Nanobody replacements against a gammaproteobacterial toxin

The starting design is a 126-residue nanobody that sits on a largely helical face of its target, a toxin from Gammaproteobacteria. All structures and binding outcomes here are predictions from modelled complexes, not measurements.

Target sequence: MASYQLRELARADLAAIWRYTAKHWGQRQADCYLRDLHHACVELADNPYLGRTRDEVKCGYRSLPQGRHVIFYLITASGVEIIGFPHQSEDVIGHFETDLP

Starting design: QVQLVESGGGLVQAGDSLRLSCAASGRTYFIQYTGWFRQALGKEREFVAVIDLSTGSTYYTDSVKGRFTISRDNAKNTVYLQMNSLKPEDTAVYYCARAWFGDVIDGKFILIADYWGQGTQVTVSS

Co-folded model of the target and the binder:
């Protein structure tokens, strides 16, 4: 069965995105935006090659844009592992250099 | 998709106990949490309790702490809500939900669910 899992950085990214969106546009909008990210992750679990390769960031990384963020992930035997959700304008390498608990 | 079936509701007296069950079946992508919510007549649905299905960690709304216990049986794909010392203000339709996201944000547990049960009525008479 295809599935997706979230790394700790990805969880932290989602919480930060929720907090920022809720502060600026309200909780309903934040819930909707995170739900859109979730649906994209489900799509990736079913179609892992949808995103483009990002080996220049790290070997095996792939990315798919969604809204104002980019979903970074790895393909796994059971589906995909979501690495993080950097903002589309963010320094991607810098975002993942702080990928420590 | 995921199908959730609540059971165990009913009419009880104040001080009594009830145990609700939420049985899940079907395909899951990433269901990390099962939570319980309740909705009293004329009120908005409110968070009650949540359990992390992988770690067993739990979180409760203040009004039920010490009285309600959420637990899991992963082998049966079932989550339970043990409700002790029931009060008339606990009267509501209780819903279980499976969620892909949950975290404590600004002192509140934020749970974003994609799957909901149909609900089970709990009525506590004084």
């Amino acid at each position: 069965m295809a599935s997706y899992q979230l790394r700790e950085l990805a969880r932290a990214d989602l919480a930060a995105i929720w907090r920022y969106t809720a502060k600026h546009w309200g909780q309903r909008q934040a819930d909707c935006y995170l739900r859109d990210l979730h649906h994209a992750c489900v799509e990736l679990a079913d179609n892992p090659y949808l995103g483009r390769t990002r080996d220049e960031v790290k070997c095996g990384y792939r990315s798919l844009p969604q809204g104002r963020h980019v979903i970074f992930y790895l393909i796994t035997a059971s589906g995909v592992e979501i690495i993080g959700f950097p903002h589309q304008s963010e320094d991607v390498i810098g975002h993942f250099e702080t990928d420590l608990p | 998709q995921v199908q959730l079936v609540e059971s165990g509701g009913g009419l009880v007296q104040a001080g009594d106990s009830l145990r609700l069950s939420c049985a899940a079946s079907g395909r899951t992508y990433f269901i990390q949490y099962t939570g319980w919510f309740r909705q009293a007549l004329g009120k908005e649905r409110e968070f009650v309790a949540v359990i992390d299905l992988s770690t067993g960690s739990t979180y409760y709304t203040d009004s039920v702490k010490g009285r309600f216990t959420i637990s899991r049986d992963n082998a049966k794909n079932t989550v339970y809500l043990q409700m002790n010392s029931l009060k008339p203000e606990d009267t509501a339709v209780y819903y279980c939900a499976r969620a892909w996201f949950g975290d404590v944000i600004d002192g509140k547990f934020i749970l974003i669910a994609d799957y909901w049960g149909q609900g089970t009525q709990v009525t506590v008479s004084s």

Numbering is sequential along each chain, not by an antibody scheme. The binder's CDR1 lies against the target's N-terminal residues and reaches its Arg11 and Asp46. CDR3 lays aromatic side chains and isoleucines over target Leu14, Ala15, Trp18 and Leu34, while its aspartates pair with target Arg19 and Arg35. Each variant is made from the baseline, the best design so far.

Variant 1. F30H: predicted binding improves over the baseline. Binder Phe30 rests along target Ser3, Tyr4 and Gln5. Histidine still packs against Tyr4 and adds a hydrogen bond to its backbone, so a polar ring seems to suit this stretch of strand. F30H is carried forward.

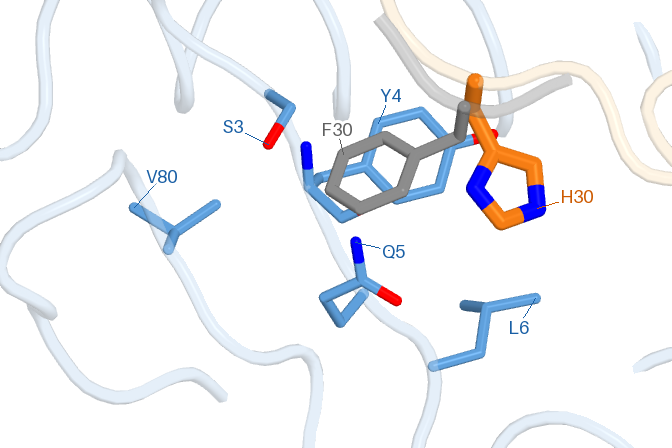
F30H beside target Ser3, Tyr4 and Gln5, with the old side chain gray, the new one orange and target residues blue. Throughout, dashed lines are the polar contacts of just the one model drawn; a bond that most other predictions lack is treated as absent in the text.

Variant 2. A113Y is predicted to be unfavorable. Binder Ala113 only grazes target Arg35, and Tyr113 hydrogen-bonds to it through the backbone, which needs no ring. Elsewhere, binder Tyr29 shifts from target Ala2 and Asp46 toward Tyr4 and His38, and binder Arg27 pairs with Asp46. The added bulk may disturb how the loops sit.

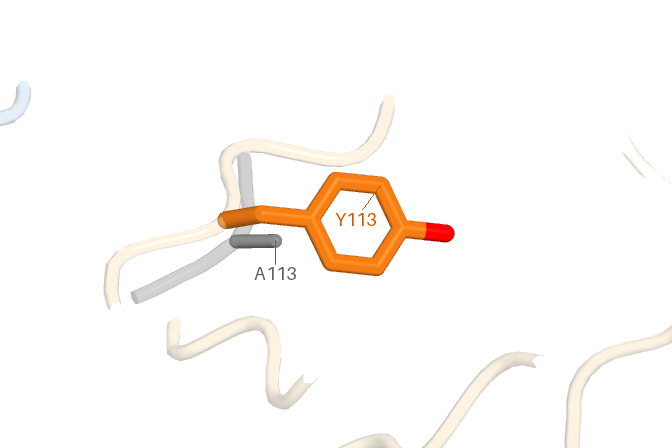
A113Y, with no target residue near enough to draw.

Variant 3. With I112T in the binder, predicted affinity falls sharply. Ile112 lies against target Asp31 and Leu34, whereas the threonine variant cannot be placed reliably on the target. A smaller, polar side chain probably covers Leu34 too poorly.

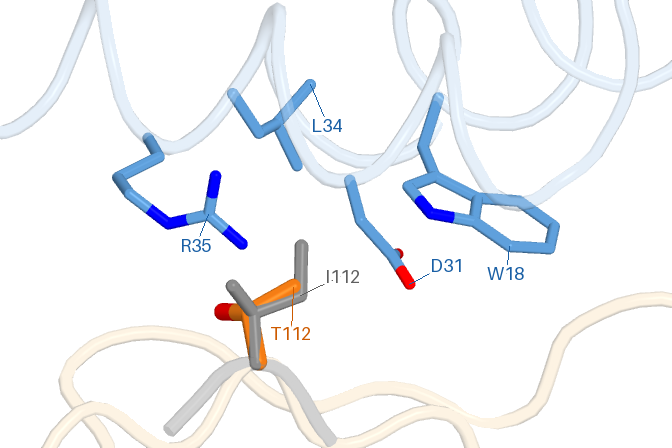
I112T with target Trp18, Asp31, Leu34 and Arg35.

Variant 4. A113Q: modelled binding deteriorates greatly. Like tyrosine, glutamine turns alanine's light touch on target Arg35 into a backbone hydrogen bond, and binder Tyr29 again loses target Ala2 and Asp46. Position 113 may influence CDR1 indirectly, though the contacts do not explain the size of the drop.

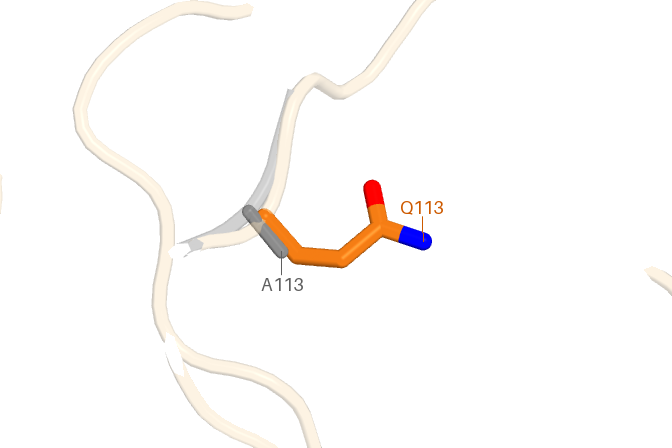
A113Q, with no target residue within drawing range.

Variant 5. Y29R is predicted to be favorable. Binder Tyr29 touches target Ala2, Val42 and Ala45 and hydrogen-bonds to Asp46. Arginine instead lies against Met1, hydrogen-bonds to the Ala2 backbone and forms a salt bridge with Asp46. Matching that negative charge plausibly outweighs the lost ring. Binder His30 also gains target Ser3 and His38. Y29R joins the baseline.

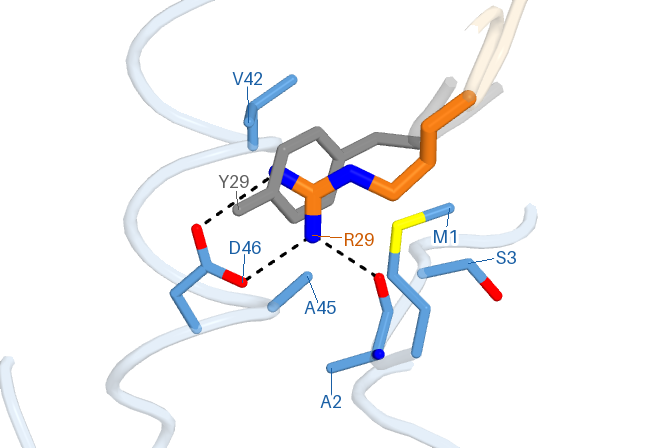
Y29R with target Met1, Ala2, Val42, Ala45 and Asp46.

Variant 6. When R27Y goes into the binder, predicted affinity holds. Both side chains rest on target Met1, so charge seems unimportant here. The salt bridge from binder Asp114 to target Arg35 disappears without evident cost. The baseline keeps Arg27.

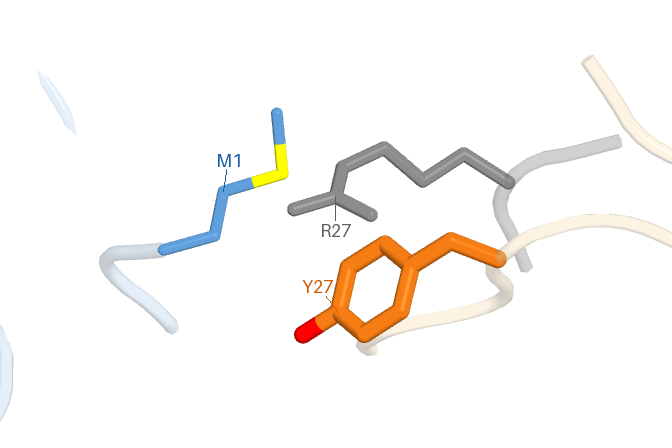
R27Y next to target Met1.

Variant 7. D103S with I110T: computed binding holds steady. Binder position 103 only brushes target Ala15 either way, and Thr110 lies against target Trp18 as isoleucine does. Threonine's methyl group may suffice at this spot. Neither replacement is kept.

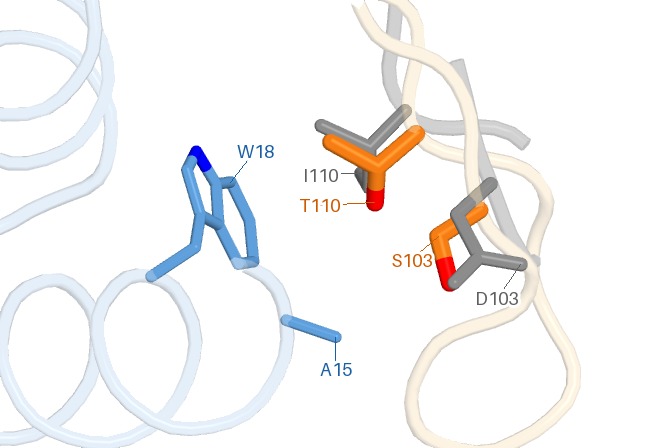
D103S and I110T with target Ala15 and Trp18.

Variant 8. H30V has little predicted effect. Valine still touches target Tyr4 but gives up histidine's hydrogen bond and its contacts with Ser3 and His38. Binder Arg29 now bonds backbone to backbone with Tyr4, and binder Asp52 pairs with target Arg11, which may compensate. His30 stays.

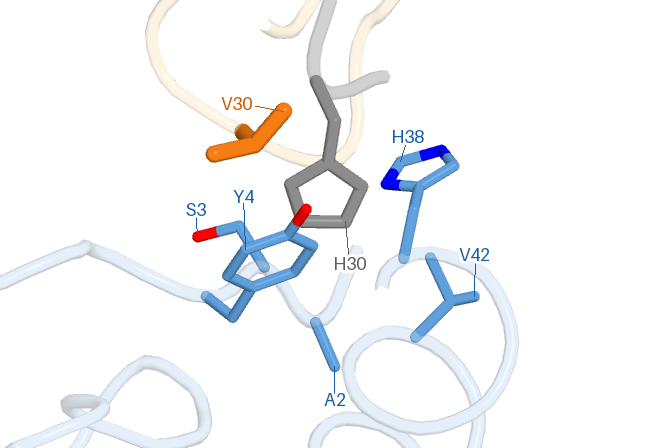
H30V with target Ser3, Tyr4 and His38.

Variant 9. With W100F in the binder, expected affinity is about unchanged. Trp100 covers target Leu14, Leu34 and His38. Phenylalanine keeps Leu34 and His38 and trades Leu14 for Arg35, so a smaller aromatic ring appears adequate. The baseline retains tryptophan.

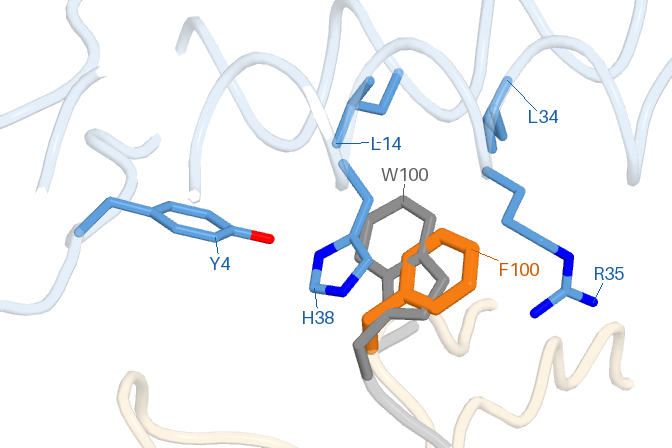
W100F with target Leu14, Leu34, Arg35 and His38.

Variant 10. W100T: predicted binding deteriorates severely. With threonine in place of the ring that spans target Leu14, Leu34 and His38, no dependable binding arrangement emerges. Since phenylalanine is tolerated, the site probably needs a broad hydrophobic surface.

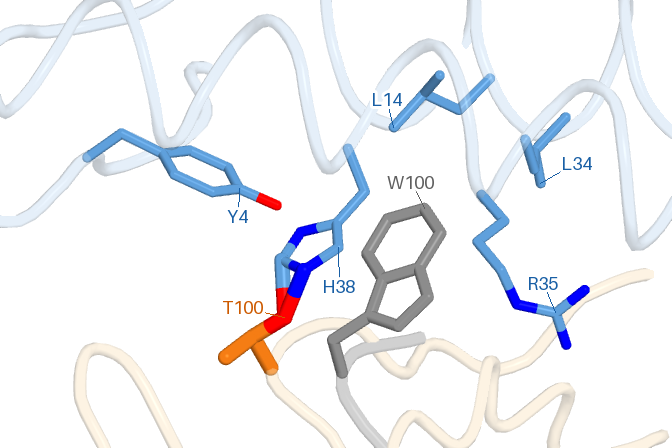
W100T with target Leu14, Leu34 and His38.

Variant 11. D106M with A113D is predicted to be strongly unfavorable. Binder Met106 moves onto target Trp18, giving up aspartate's salt bridge to Arg19. Asp113 has no stable target contact, whereas Ala113 in this baseline bonds to Arg35 through its backbone. Binder Ile105 also loses target Ala15, Trp18 and Arg19. CDR3 seems to loosen, but neither replacement can be blamed separately.

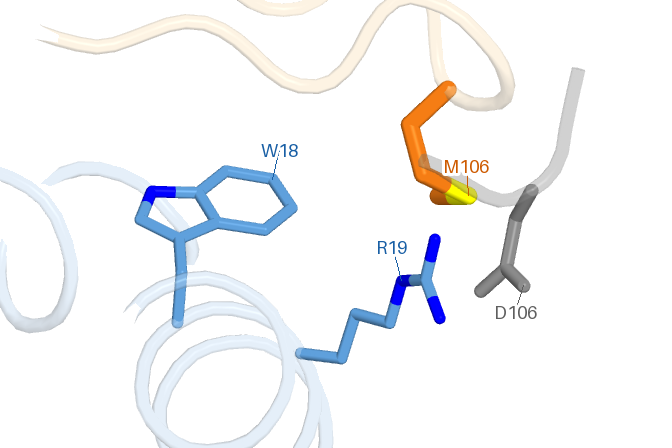
D106M with target Trp18 and Arg19.

Variant 12. When A113V and D114E go into the binder together, predicted affinity rises. Val113 keeps the backbone hydrogen bond to target Arg35. Glu114 only skims His38 and His39, losing aspartate's salt bridge to Arg35 and hydrogen bond to His38, while binder Phe101 gains target Arg11. These contacts do not readily explain the gain, and neither replacement can be credited alone. Both are carried forward.

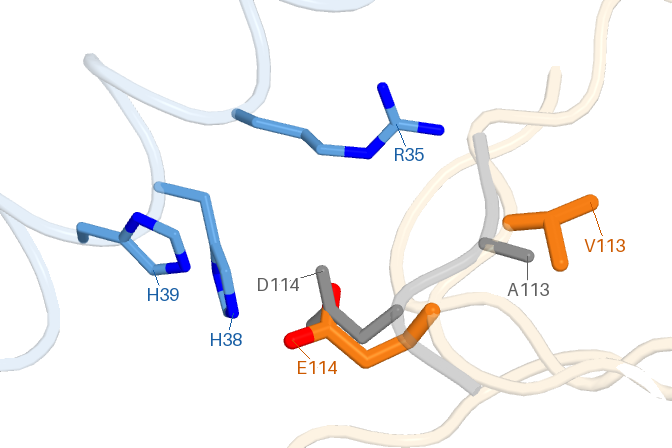
A113V and D114E with target Arg35, His38 and His39.

Variant 13. Y33A: modelled binding is far weaker than the baseline's. Binder Tyr33 hydrogen-bonds to target Arg11, while alanine makes no lasting contact. Binder Trp100 also loses target Leu14, and Phe101 loses Arg11, suggesting that the tyrosine both holds the arginine and supports the CDR3 rings.

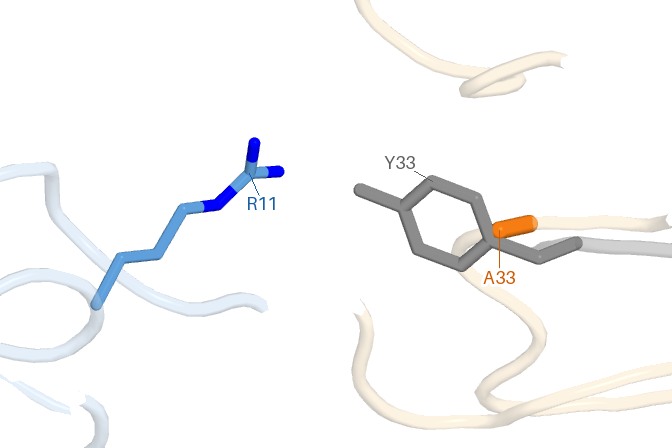
Y33A near target Arg11.

Variant 14. W100F with D103S makes little predicted difference. Binder Phe100 again exchanges target Leu14 for Arg35, and Ser103 stays at the fringe by Ala15. Binder Phe101 and Gly102 let go of target Arg11 while Glu114 gains a hydrogen bond to target His38, changes that may offset each other. The pair is not kept.

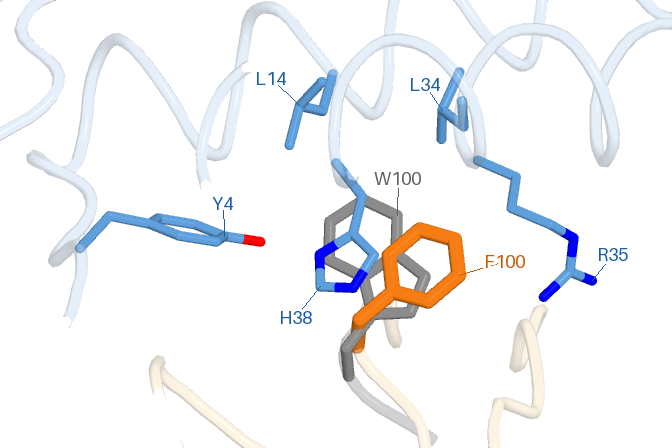
W100F with target Leu14, Leu34, Arg35 and His38.

Variant 15. With D103S alone in the binder, computed affinity holds. Aspartate lightly touches target Arg11 and Ala15, and serine only Ala15. The negative charge appears to contribute little, despite the nearby arginine. Asp103 remains.

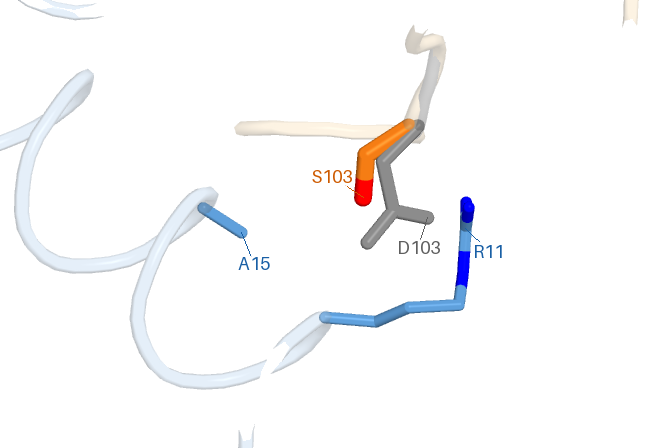
D103S with target Arg11 and Ala15.

Variant 16. R29G: predicted binding deteriorates. Glycine merely grazes target Ser3, losing arginine's contact with Met1, hydrogen bond to Ala2 and salt bridge with Asp46. Binder His30 also loses its bond to the target's Tyr4 backbone. Together with Y29R, this suggests that a long, positive side chain helps secure CDR1.

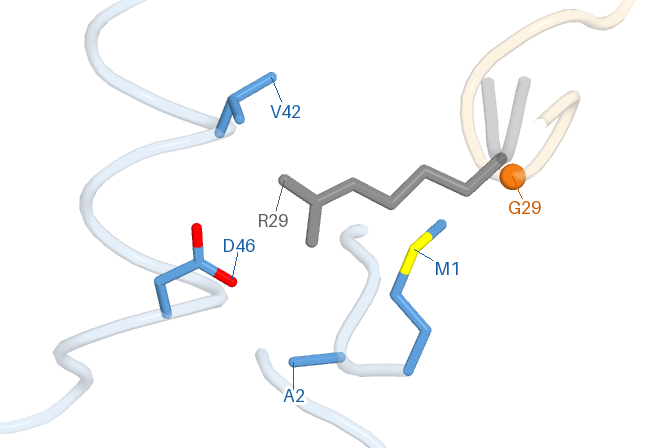
R29G with target Met1, Ala2 and Asp46.

Variant 17. D106Y is predicted to be unfavorable. Binder Tyr106 lies against target Arg19 as aspartate does, but cannot form the salt bridge. Charge pairing therefore seems to matter more than contact alone, consistent with the variant containing D106M.

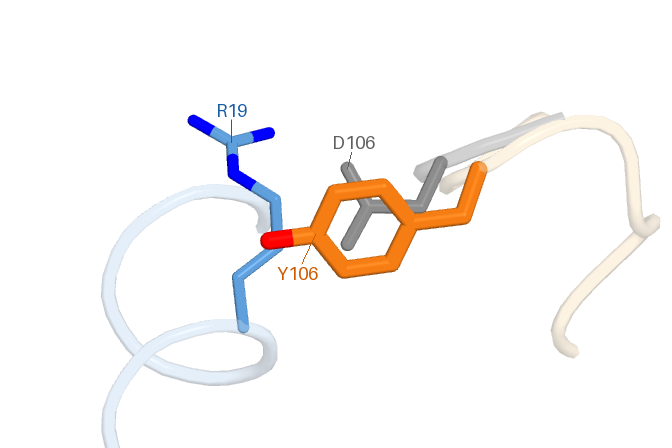
D106Y beside target Arg19.

Variant 18. When I105L goes into the binder, expected affinity falls. Ile105 fits against target Ala15, Trp18 and Arg19, while leucine reaches only Trp18. The two are equal in size and similarly hydrophobic, so the position of the branch probably decides the fit.

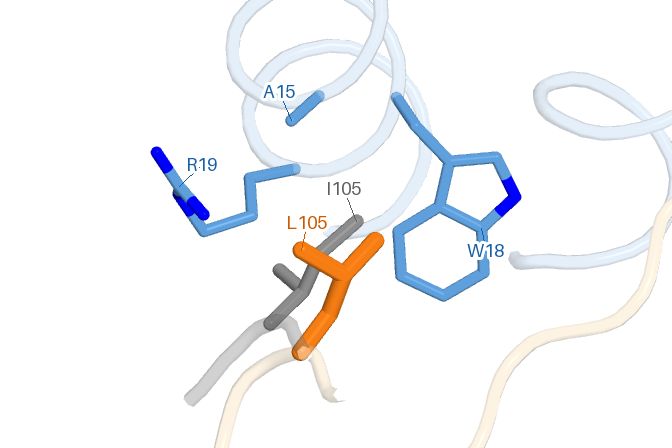
I105L with target Ala15, Trp18 and Arg19.

The best design overall is variant 12, carrying Y29R, F30H, A113V and D114E. It is predicted to bind far better than the start, with a confidently modelled interface.

Final design: QVQLVESGGGLVQAGDSLRLSCAASGRTRHIQYTGWFRQALGKEREFVAVIDLSTGSTYYTDSVKGRFTISRDNAKNTVYLQMNSLKPEDTAVYYCARAWFGDVIDGKFILIVEYWGQGTQVTVSS

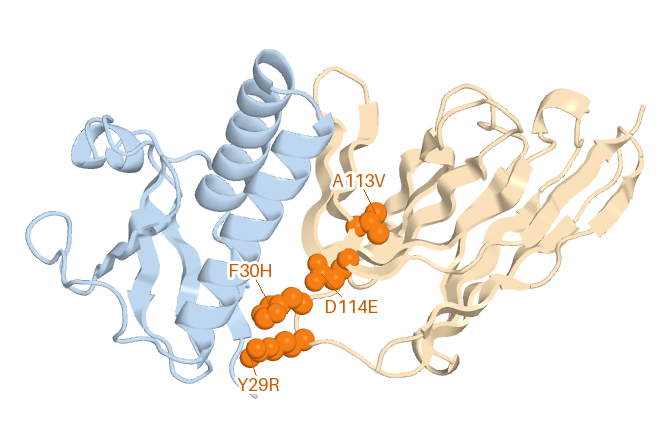
The final complex, with the target pale blue, the binder pale orange and side chains that differ from the start as orange spheres.

Against this target, the predictions favor a hydrophobic CDR3 core flanked by matched polar groups. The core calls for an aromatic ring at binder position 100, either tryptophan or phenylalanine, with Ile112 against target Leu34 and Ile105 against target Ala15, Trp18 and Arg19. Binder Phe101 also lies in this core but is untested. Around it, the predictions favor binder Arg29 opposite target Asp46, Tyr33 opposite Arg11 and Asp106 opposite Arg19. At binder position 30, histidine does better than phenylalanine, and valine about matches histidine. Position 113 appears to suit a compact nonpolar residue, with valine tested only alongside Glu114. Positions 27, 103 and 110 tolerate the replacements tried.

The changes to avoid, as modelled, are threonine at binder position 100 or 112, leucine at 105, removal of the side chain at 29 or the ring at 33, loss of the negative charge at 106, and tyrosine or glutamine at 113.